The target is the archaeal addiction module toxin RelE.

Target sequence: MSWSVELTERAFRDLGSLDPVVGRRVVAKLEEAAGNPSRFFARLVGSDEFRMRVGDYRVLAILAHEMKVIVVARIEHRSRVYARR

Starting antibody Fv, numbered sequentially along its heavy (HC) and light (LC) chains: VH: QVQLQQPGTDLVKPGASVKLSCKASGYTITKYIAHWVKQRPGQGLEWIGNIFAVVDLVNQNEKFKNKATLTVDKSSSTAYMHLSSLTSEDSAVYYCAIRILRYLYWGQGTTLTVSS VL: DIVMTQSQKFMSTSVGDRVSVTCKASQNYETGLAWYQQKPGQSPKALIYSVSNRFSGVPDRFTGSGSGTDFTLTISDVQSEDLTEYFCEQHTFLTSTFGGGTKLEIK

All structures here are computer models, and every effect on binding is predicted from them rather than measured.

## Variant 1

LC His91 makes no steady contact with the target. What happens on changing LC histidine 91 to tyrosine?

Result: The substitution is predicted to destabilize the complex and is dropped. The tyrosine only grazes target Ser4, while LC Glu30 gains packing against target Met1. These contacts do not explain the loss.

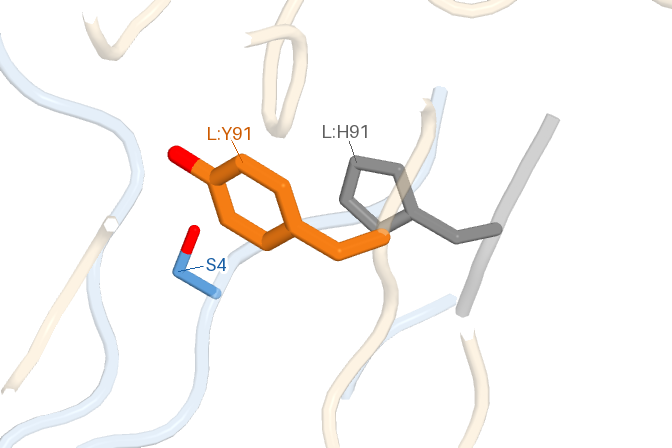
LC histidine 91 (gray) to tyrosine (orange), with target Ser4 (blue). The close-ups each come from a single predicted structure, whose polar contacts are dashed; the description keeps to bonds found in a majority of the models.

## Variant 2

HC Lys31 forms a salt bridge with target Glu9 and touches Phe12, LC Ser50 meets target Met1, and LC Phe93 lies against target Val5, Val27, Leu30 and Glu31. What follows from HC lysine 31 to asparagine, LC serine 50 to aspartate and LC phenylalanine 93 to serine?

Result: The modelled interaction gets much weaker, so the starting sequence remains the working design. No reliable pose emerges. Removing both a charge pair and a ring that covers hydrophobic surface is probably costly, though the effects cannot be separated.

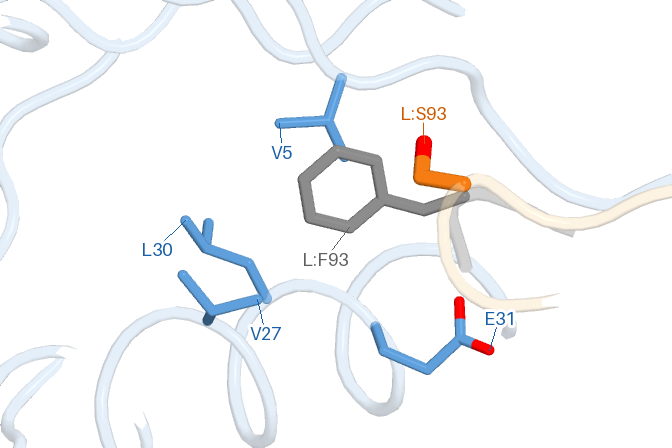
LC phenylalanine 93 to serine, overlaid on the earlier pose, with target Val5, Val27, Leu30 and Glu31.

## Variant 3

In CDR-H3, HC Leu101 rests against target Ser4 and Glu6. How does HC leucine 101 to asparagine fare?

Result: Predicted stability is about the same, and leucine stays. Asparagine keeps only the Glu6 contact, while LC Thr31 gains contacts with target Ser2 and Lys68. This polar stretch of strand seems to accept either side chain.

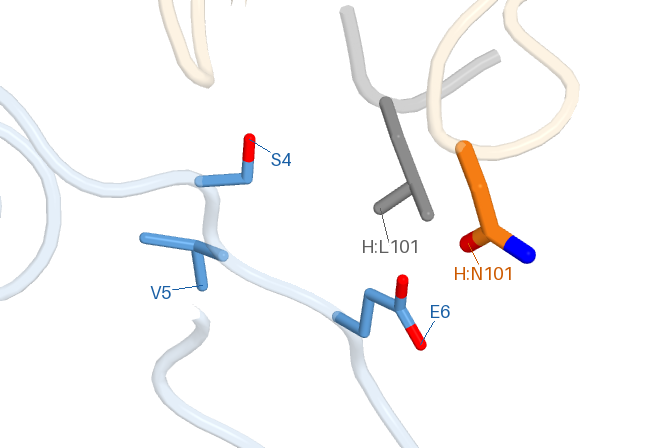
HC leucine 101 to asparagine, with target Ser4, Val5 and Glu6.

## Variant 4

LC Leu94, in CDR-L3, touches target Val27 and Glu31, and its backbone hydrogen-bonds to Glu31. What does LC leucine 94 to valine do?

Result: The modelled interaction hardly changes, and leucine is retained. Valine keeps only the packing against Glu31. New hydrogen bonds, from HC Asp56 to target Arg24 and LC Thr31 to target Ser2, may compensate.

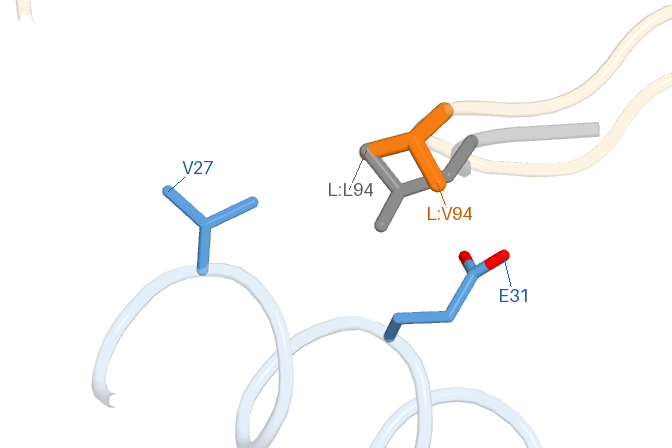
LC leucine 94 to valine, with target Val27 and Glu31.

## Variant 5

HC Lys31 pairs with target Glu9, LC Thr31 touches target Ser2, and LC Thr95 grazes target Glu31. What comes of HC lysine 31 to phenylalanine, LC threonine 31 to serine and LC threonine 95 to arginine?

Result: The variant is expected to bind about equally well and is not adopted. Phenylalanine trades the salt bridge for packing against target Phe12 and Arg13, serine hydrogen-bonds to target Ser4 and the Lys68 backbone, and arginine finds no steady partner. Gains and losses may cancel.

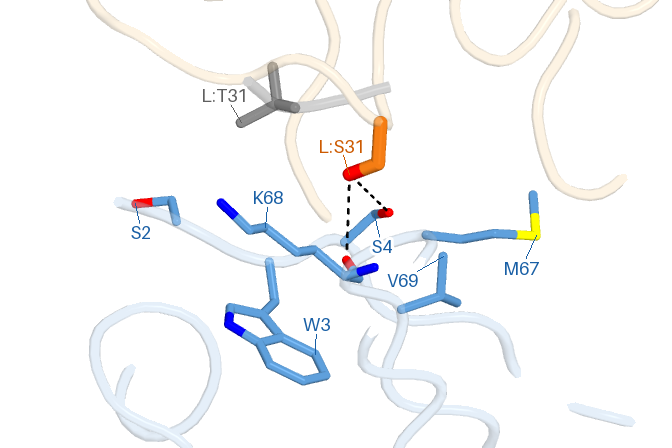
LC threonine 31 to serine, old binder overlaid on the new pose, with target Ser2, Ser4 and Lys68.

## Variant 6

HC Thr30 brushes target Phe12, HC Phe52 contacts target Leu7 and Val27, and LC Phe93 covers the adjoining hydrophobic patch. What is the effect of HC threonine 30 to isoleucine, HC phenylalanine 52 to isoleucine and LC phenylalanine 93 to arginine?

Result: Together they are predicted to destabilize the complex greatly and are discarded. Both isoleucines scarcely reach the target, and arginine packs only against target Glu31. HC Val55 and LC Leu94 also lose target Val27, suggesting that the hydrophobic centre of the interface comes apart.

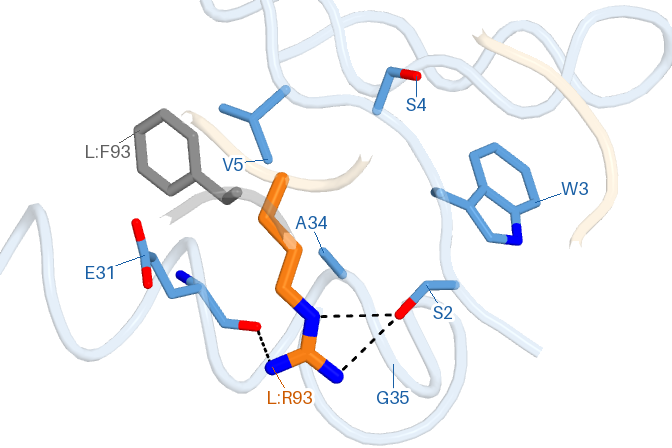
LC phenylalanine 93 to arginine, with target residues including Val5 and Glu31.

## Variant 7

HC Lys31 contacts target Glu9 and Phe12, HC Val54 contacts target Phe12 and Leu15, and LC Thr31 touches target Ser2. How does the design respond to HC lysine 31 to proline, HC valine 54 to phenylalanine and LC threonine 31 to asparagine?

Result: A weaker binder is expected, so the working design stands. Asparagine hydrogen-bonds to the target backbone at Ser2 and Lys68, but proline loses the salt bridge and phenylalanine shifts to target Gly16. HC Val55 also loses target Leu15, so the bulky ring may fit poorly against this helix.

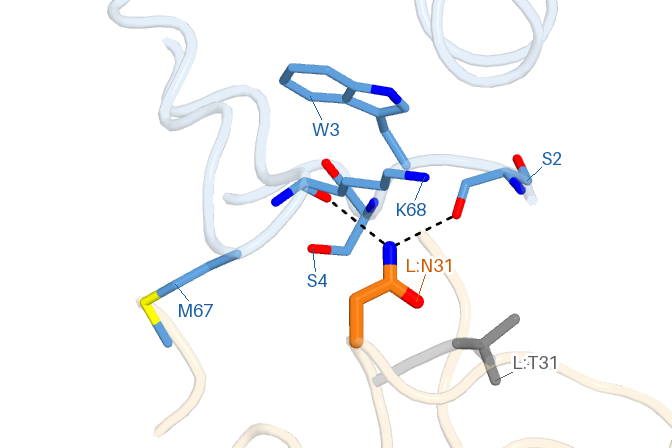
LC threonine 31 to asparagine, old binder overlaid on the new pose, with target Ser2, Trp3, Ser4 and Lys68.

## Variant 8

HC Lys31 and HC Val54 meet the target helix bearing Glu9, Phe12 and Leu15, while LC Phe93 covers target Val5, Val27, Leu30 and Glu31. What happens with HC lysine 31 to arginine, HC valine 54 to leucine and LC phenylalanine 93 to tryptophan?

Result: The combination is predicted to stabilize the complex and becomes the working design. All three positions keep their contacts, and leucine also reaches target Gly16. HC Asp56 gains a backbone hydrogen bond to target Arg24, although HC Phe52 loses target Leu7. Larger side chains of similar chemistry probably fill the interface better, but none can be credited individually.

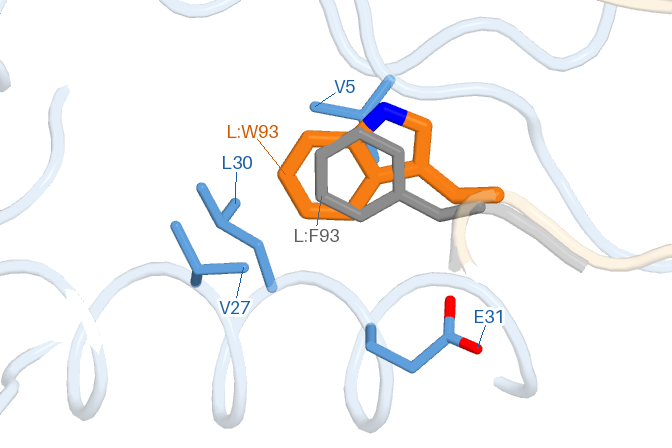
LC phenylalanine 93 to tryptophan, with target Val5, Val27, Leu30 and Glu31.

## Variant 9

HC Leu57 leans on target Arg24, LC Gly32 grazes target Ser2, and LC Leu94 contacts target Val27 and Glu31. What about HC leucine 57 to methionine, LC glycine 32 to asparagine and LC leucine 94 to arginine?

Result: This variant is expected to be a far weaker binder and is set aside. Its pose is uncertain, leaving no contacts to interpret. A charge beside hydrophobic Val27 is one possible cause.

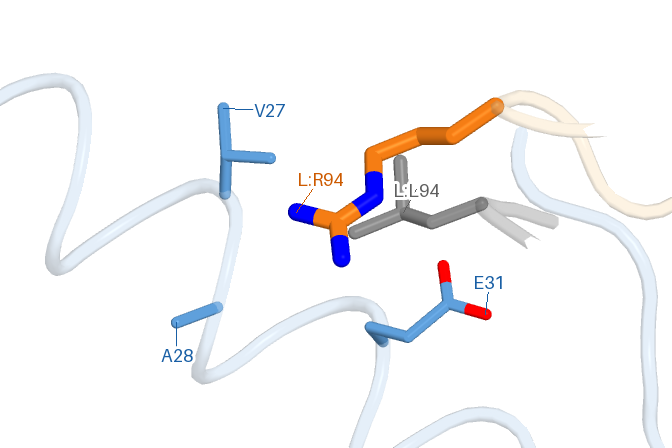
LC leucine 94 to arginine, with target Val27, Ala28 and Glu31.

## Variant 10

In CDR-L1, LC Glu30 lies against target Met1, hydrogen-bonds to its backbone, and shares a backbone-to-backbone hydrogen bond with target Ser2. What does LC glutamate 30 to glycine do?

Result: The modelled interaction gets weaker, and glutamate stays. Glycine preserves the Ser2 bond but has no side chain to engage Met1, which probably accounts for the loss.

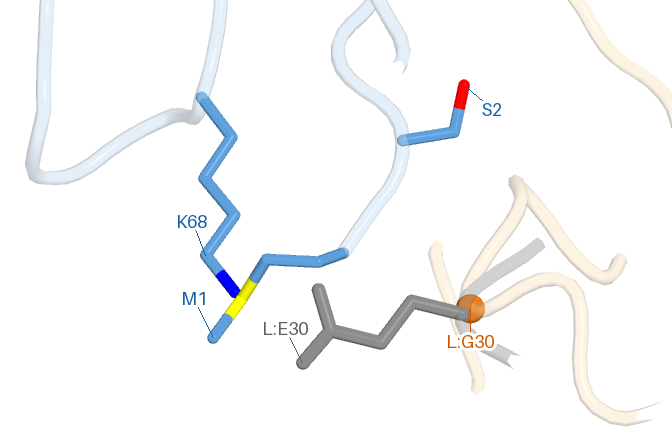
LC glutamate 30 to glycine, with target Met1, Ser2 and Lys68.

## Variant 11

HC Arg31 contacts target Glu9 and Phe12, LC Glu30 holds target Met1 and Ser2, and LC Trp93 covers the patch around target Val27. How do HC arginine 31 to lysine, LC glutamate 30 to glycine and LC tryptophan 93 to phenylalanine fare together?

Result: They are predicted to destabilize the complex severely and are rejected. Lysine keeps the salt bridge but loses Phe12, glycine only skims its former partners, and phenylalanine retains the patch. The loss exceeds that from glycine alone, suggesting that arginine, tryptophan or both contribute.

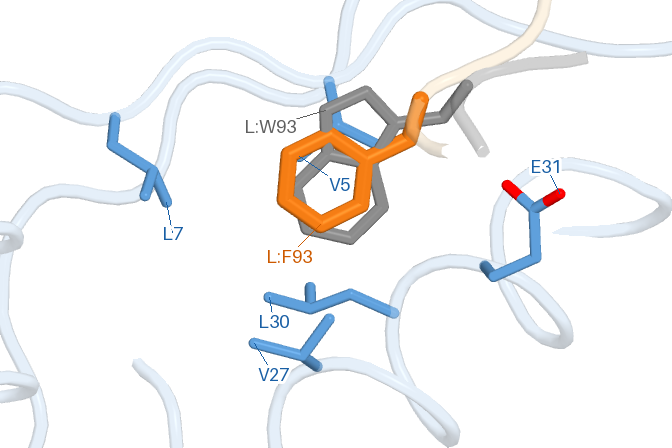
LC tryptophan 93 to phenylalanine, with target Val5, Leu7, Val27, Leu30 and Glu31.

## Variant 12

LC Glu30 engages target Met1 and Ser2. What follows from LC glutamate 30 to threonine?

Result: Predicted binding is essentially level, and glutamate is kept. Threonine loses the hydrogen bonds but still rests against Met1. Given the glycine result, having a side chain against Met1 seems more important than charge.

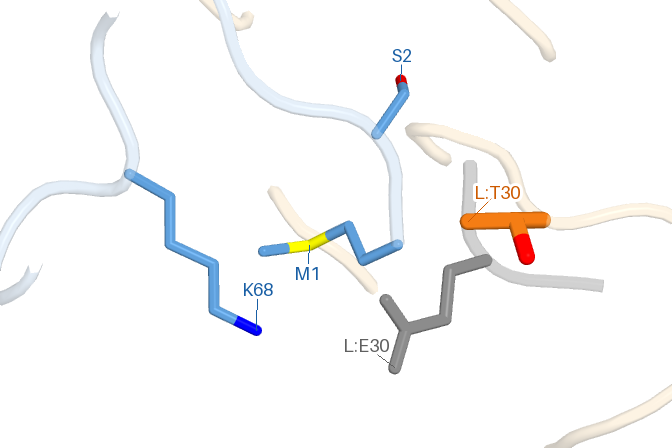
LC glutamate 30 to threonine, with target Met1, Ser2 and Lys68.

## Variant 13

LC Leu94 sits against target Val27 and Glu31. What does LC leucine 94 to arginine do alone?

Result: The modelled interaction gets far weaker, with no dependable pose, and leucine remains. This substitution could by itself explain variant 9. Since valine is tolerated, the site probably favors a compact nonpolar group over a long charged one, despite nearby Glu31.

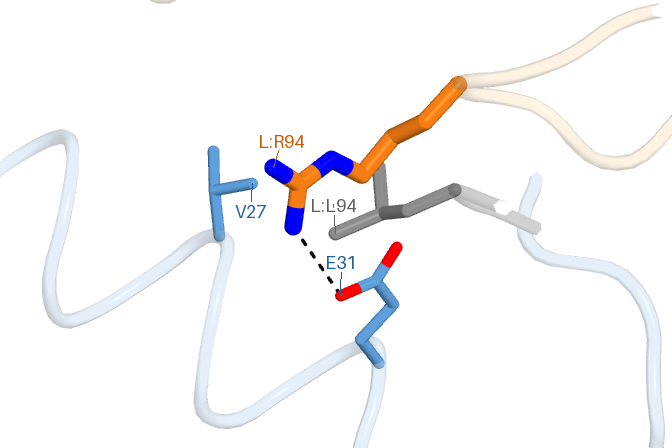
LC leucine 94 to arginine, with target Val27 and Glu31.

## Variant 14

HC Leu57, in CDR-H2, touches target Arg24. How does HC leucine 57 to tyrosine compare?

Result: The variant is expected to be a comparable binder and is not carried forward. The ring extends to target Val27 and Ala28, and HC Phe52 regains target Leu7. However, HC Val55 loses target Val27 and HC Asp56 loses its bond to target Arg24, so contacts seem merely redistributed.

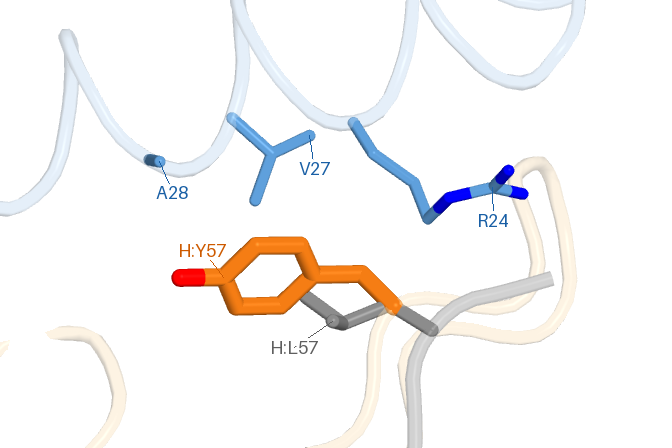
HC leucine 57 to tyrosine, with target Arg24, Val27 and Ala28.

## Variant 15

HC Arg102 touches target Met1 and hydrogen-bonds to target Ser4 and the Met67 and Lys68 backbones. LC Thr92 and LC Leu94 both engage target Glu31. What comes of HC arginine 102 to tyrosine, LC threonine 92 to serine and LC leucine 94 to asparagine?

Result: A much weaker binder is expected, and none of the substitutions is kept. The antibody cannot be placed with confidence, so the cause is unclear, though losing the nonpolar side chain at LC 94 may contribute.

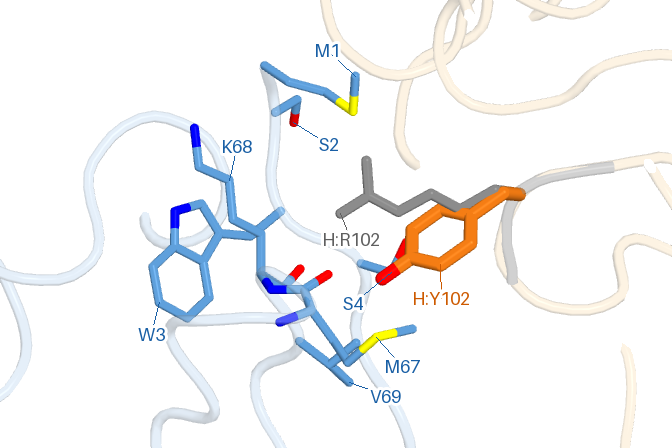
HC arginine 102 to tyrosine, overlaid on the earlier pose, with target Met1, Ser4, Met67 and Lys68.

## Variant 16

HC Thr30 brushes target Phe12, the HC Asp56 backbone bonds to target Arg24, and LC Trp93 covers target Val5, Val27, Leu30 and Glu31. What happens with HC threonine 30 to isoleucine, HC aspartate 56 to glutamate and LC tryptophan 93 to glutamate?

Result: The set is predicted to destabilize the complex sharply and is dropped. No trustworthy pose is found. A carboxylate at LC 93 would plausibly suit neither the hydrophobic patch nor target Glu31, but its effect is not isolated.

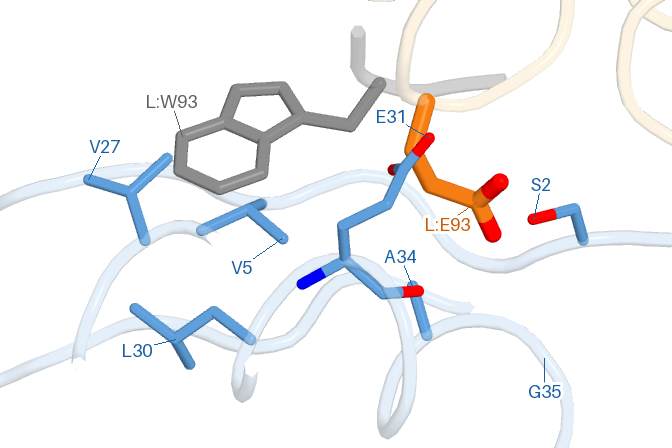
LC tryptophan 93 to glutamate, overlaid on the earlier pose, with target Val5, Val27, Leu30 and Glu31.

## Variant 17

From CDR-H3, HC Arg102 reaches target Met1, Ser4, Met67 and Lys68. What is the effect of HC arginine 102 to histidine?

Result: The modelled interaction gets stronger, and histidine joins the working design. It keeps the hydrogen bonds to the Met67 and Lys68 backbones while nestling against target Trp3, Ser4 and Lys68. HC Leu101 gains a backbone hydrogen bond to target Ser4 and contact with Val69, and LC Trp93 bonds to the target Val5 backbone. The compact polar ring may let the neighbouring loops settle closer.

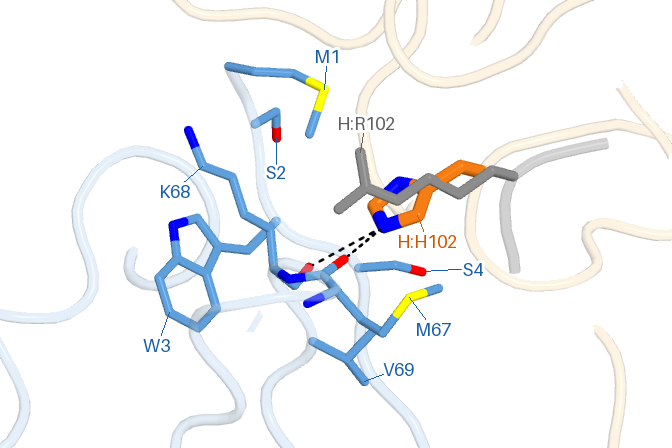
HC arginine 102 to histidine, with target Trp3, Ser4, Met67, Lys68 and Val69.

## What this target wants

The best design carries HC lysine 31 to arginine, HC valine 54 to leucine, HC arginine 102 to histidine and LC phenylalanine 93 to tryptophan. Its interface is confidently modelled, and it is expected to be a far stronger binder than the starting design.

Final sequence: VH: QVQLQQPGTDLVKPGASVKLSCKASGYTITRYIAHWVKQRPGQGLEWIGNIFALVDLVNQNEKFKNKATLTVDKSSSTAYMHLSSLTSEDSAVYYCAIRILHYLYWGQGTTLTVSS VL: DIVMTQSQKFMSTSVGDRVSVTCKASQNYETGLAWYQQKPGQSPKALIYSVSNRFSGVPDRFTGSGSGTDFTLTISDVQSEDLTEYFCEQHTWLTSTFGGGTKLEIK

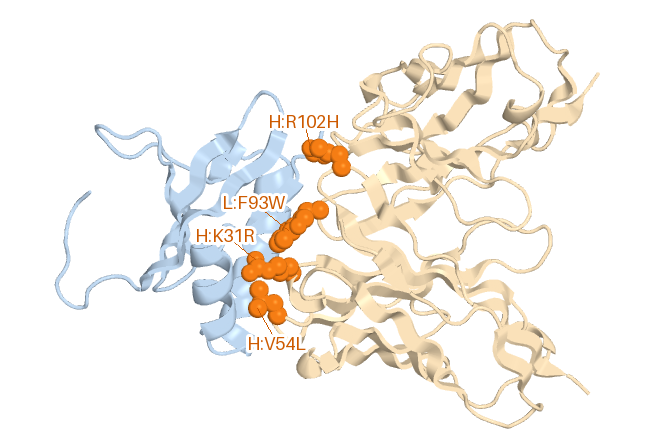
The final complex, with the target pale blue, the binder pale orange and the substituted side chains as orange spheres.

The predictions favor nonpolar cover for target Val5, Val27 and Leu30: a large aromatic at LC 93 and an aliphatic residue at LC 94, supported by HC Phe52 and HC Val55. Along the target helix bearing Glu9, Phe12 and Leu15, they favor arginine at HC 31 and leucine at HC 54, although that gain appears only together with LC Trp93. The clearest single gain is histidine at HC 102, which combines packing with hydrogen bonds to the target backbone. LC 30 appears to need a side chain that reaches target Met1, while HC 57 and HC 101 tolerate the alternatives tried.

The main things to avoid are arginine at LC 94 and glycine at LC 30. Combined substitutions also argue, less directly, against small polar or charged residues at LC 93 and a bulky ring at HC 54.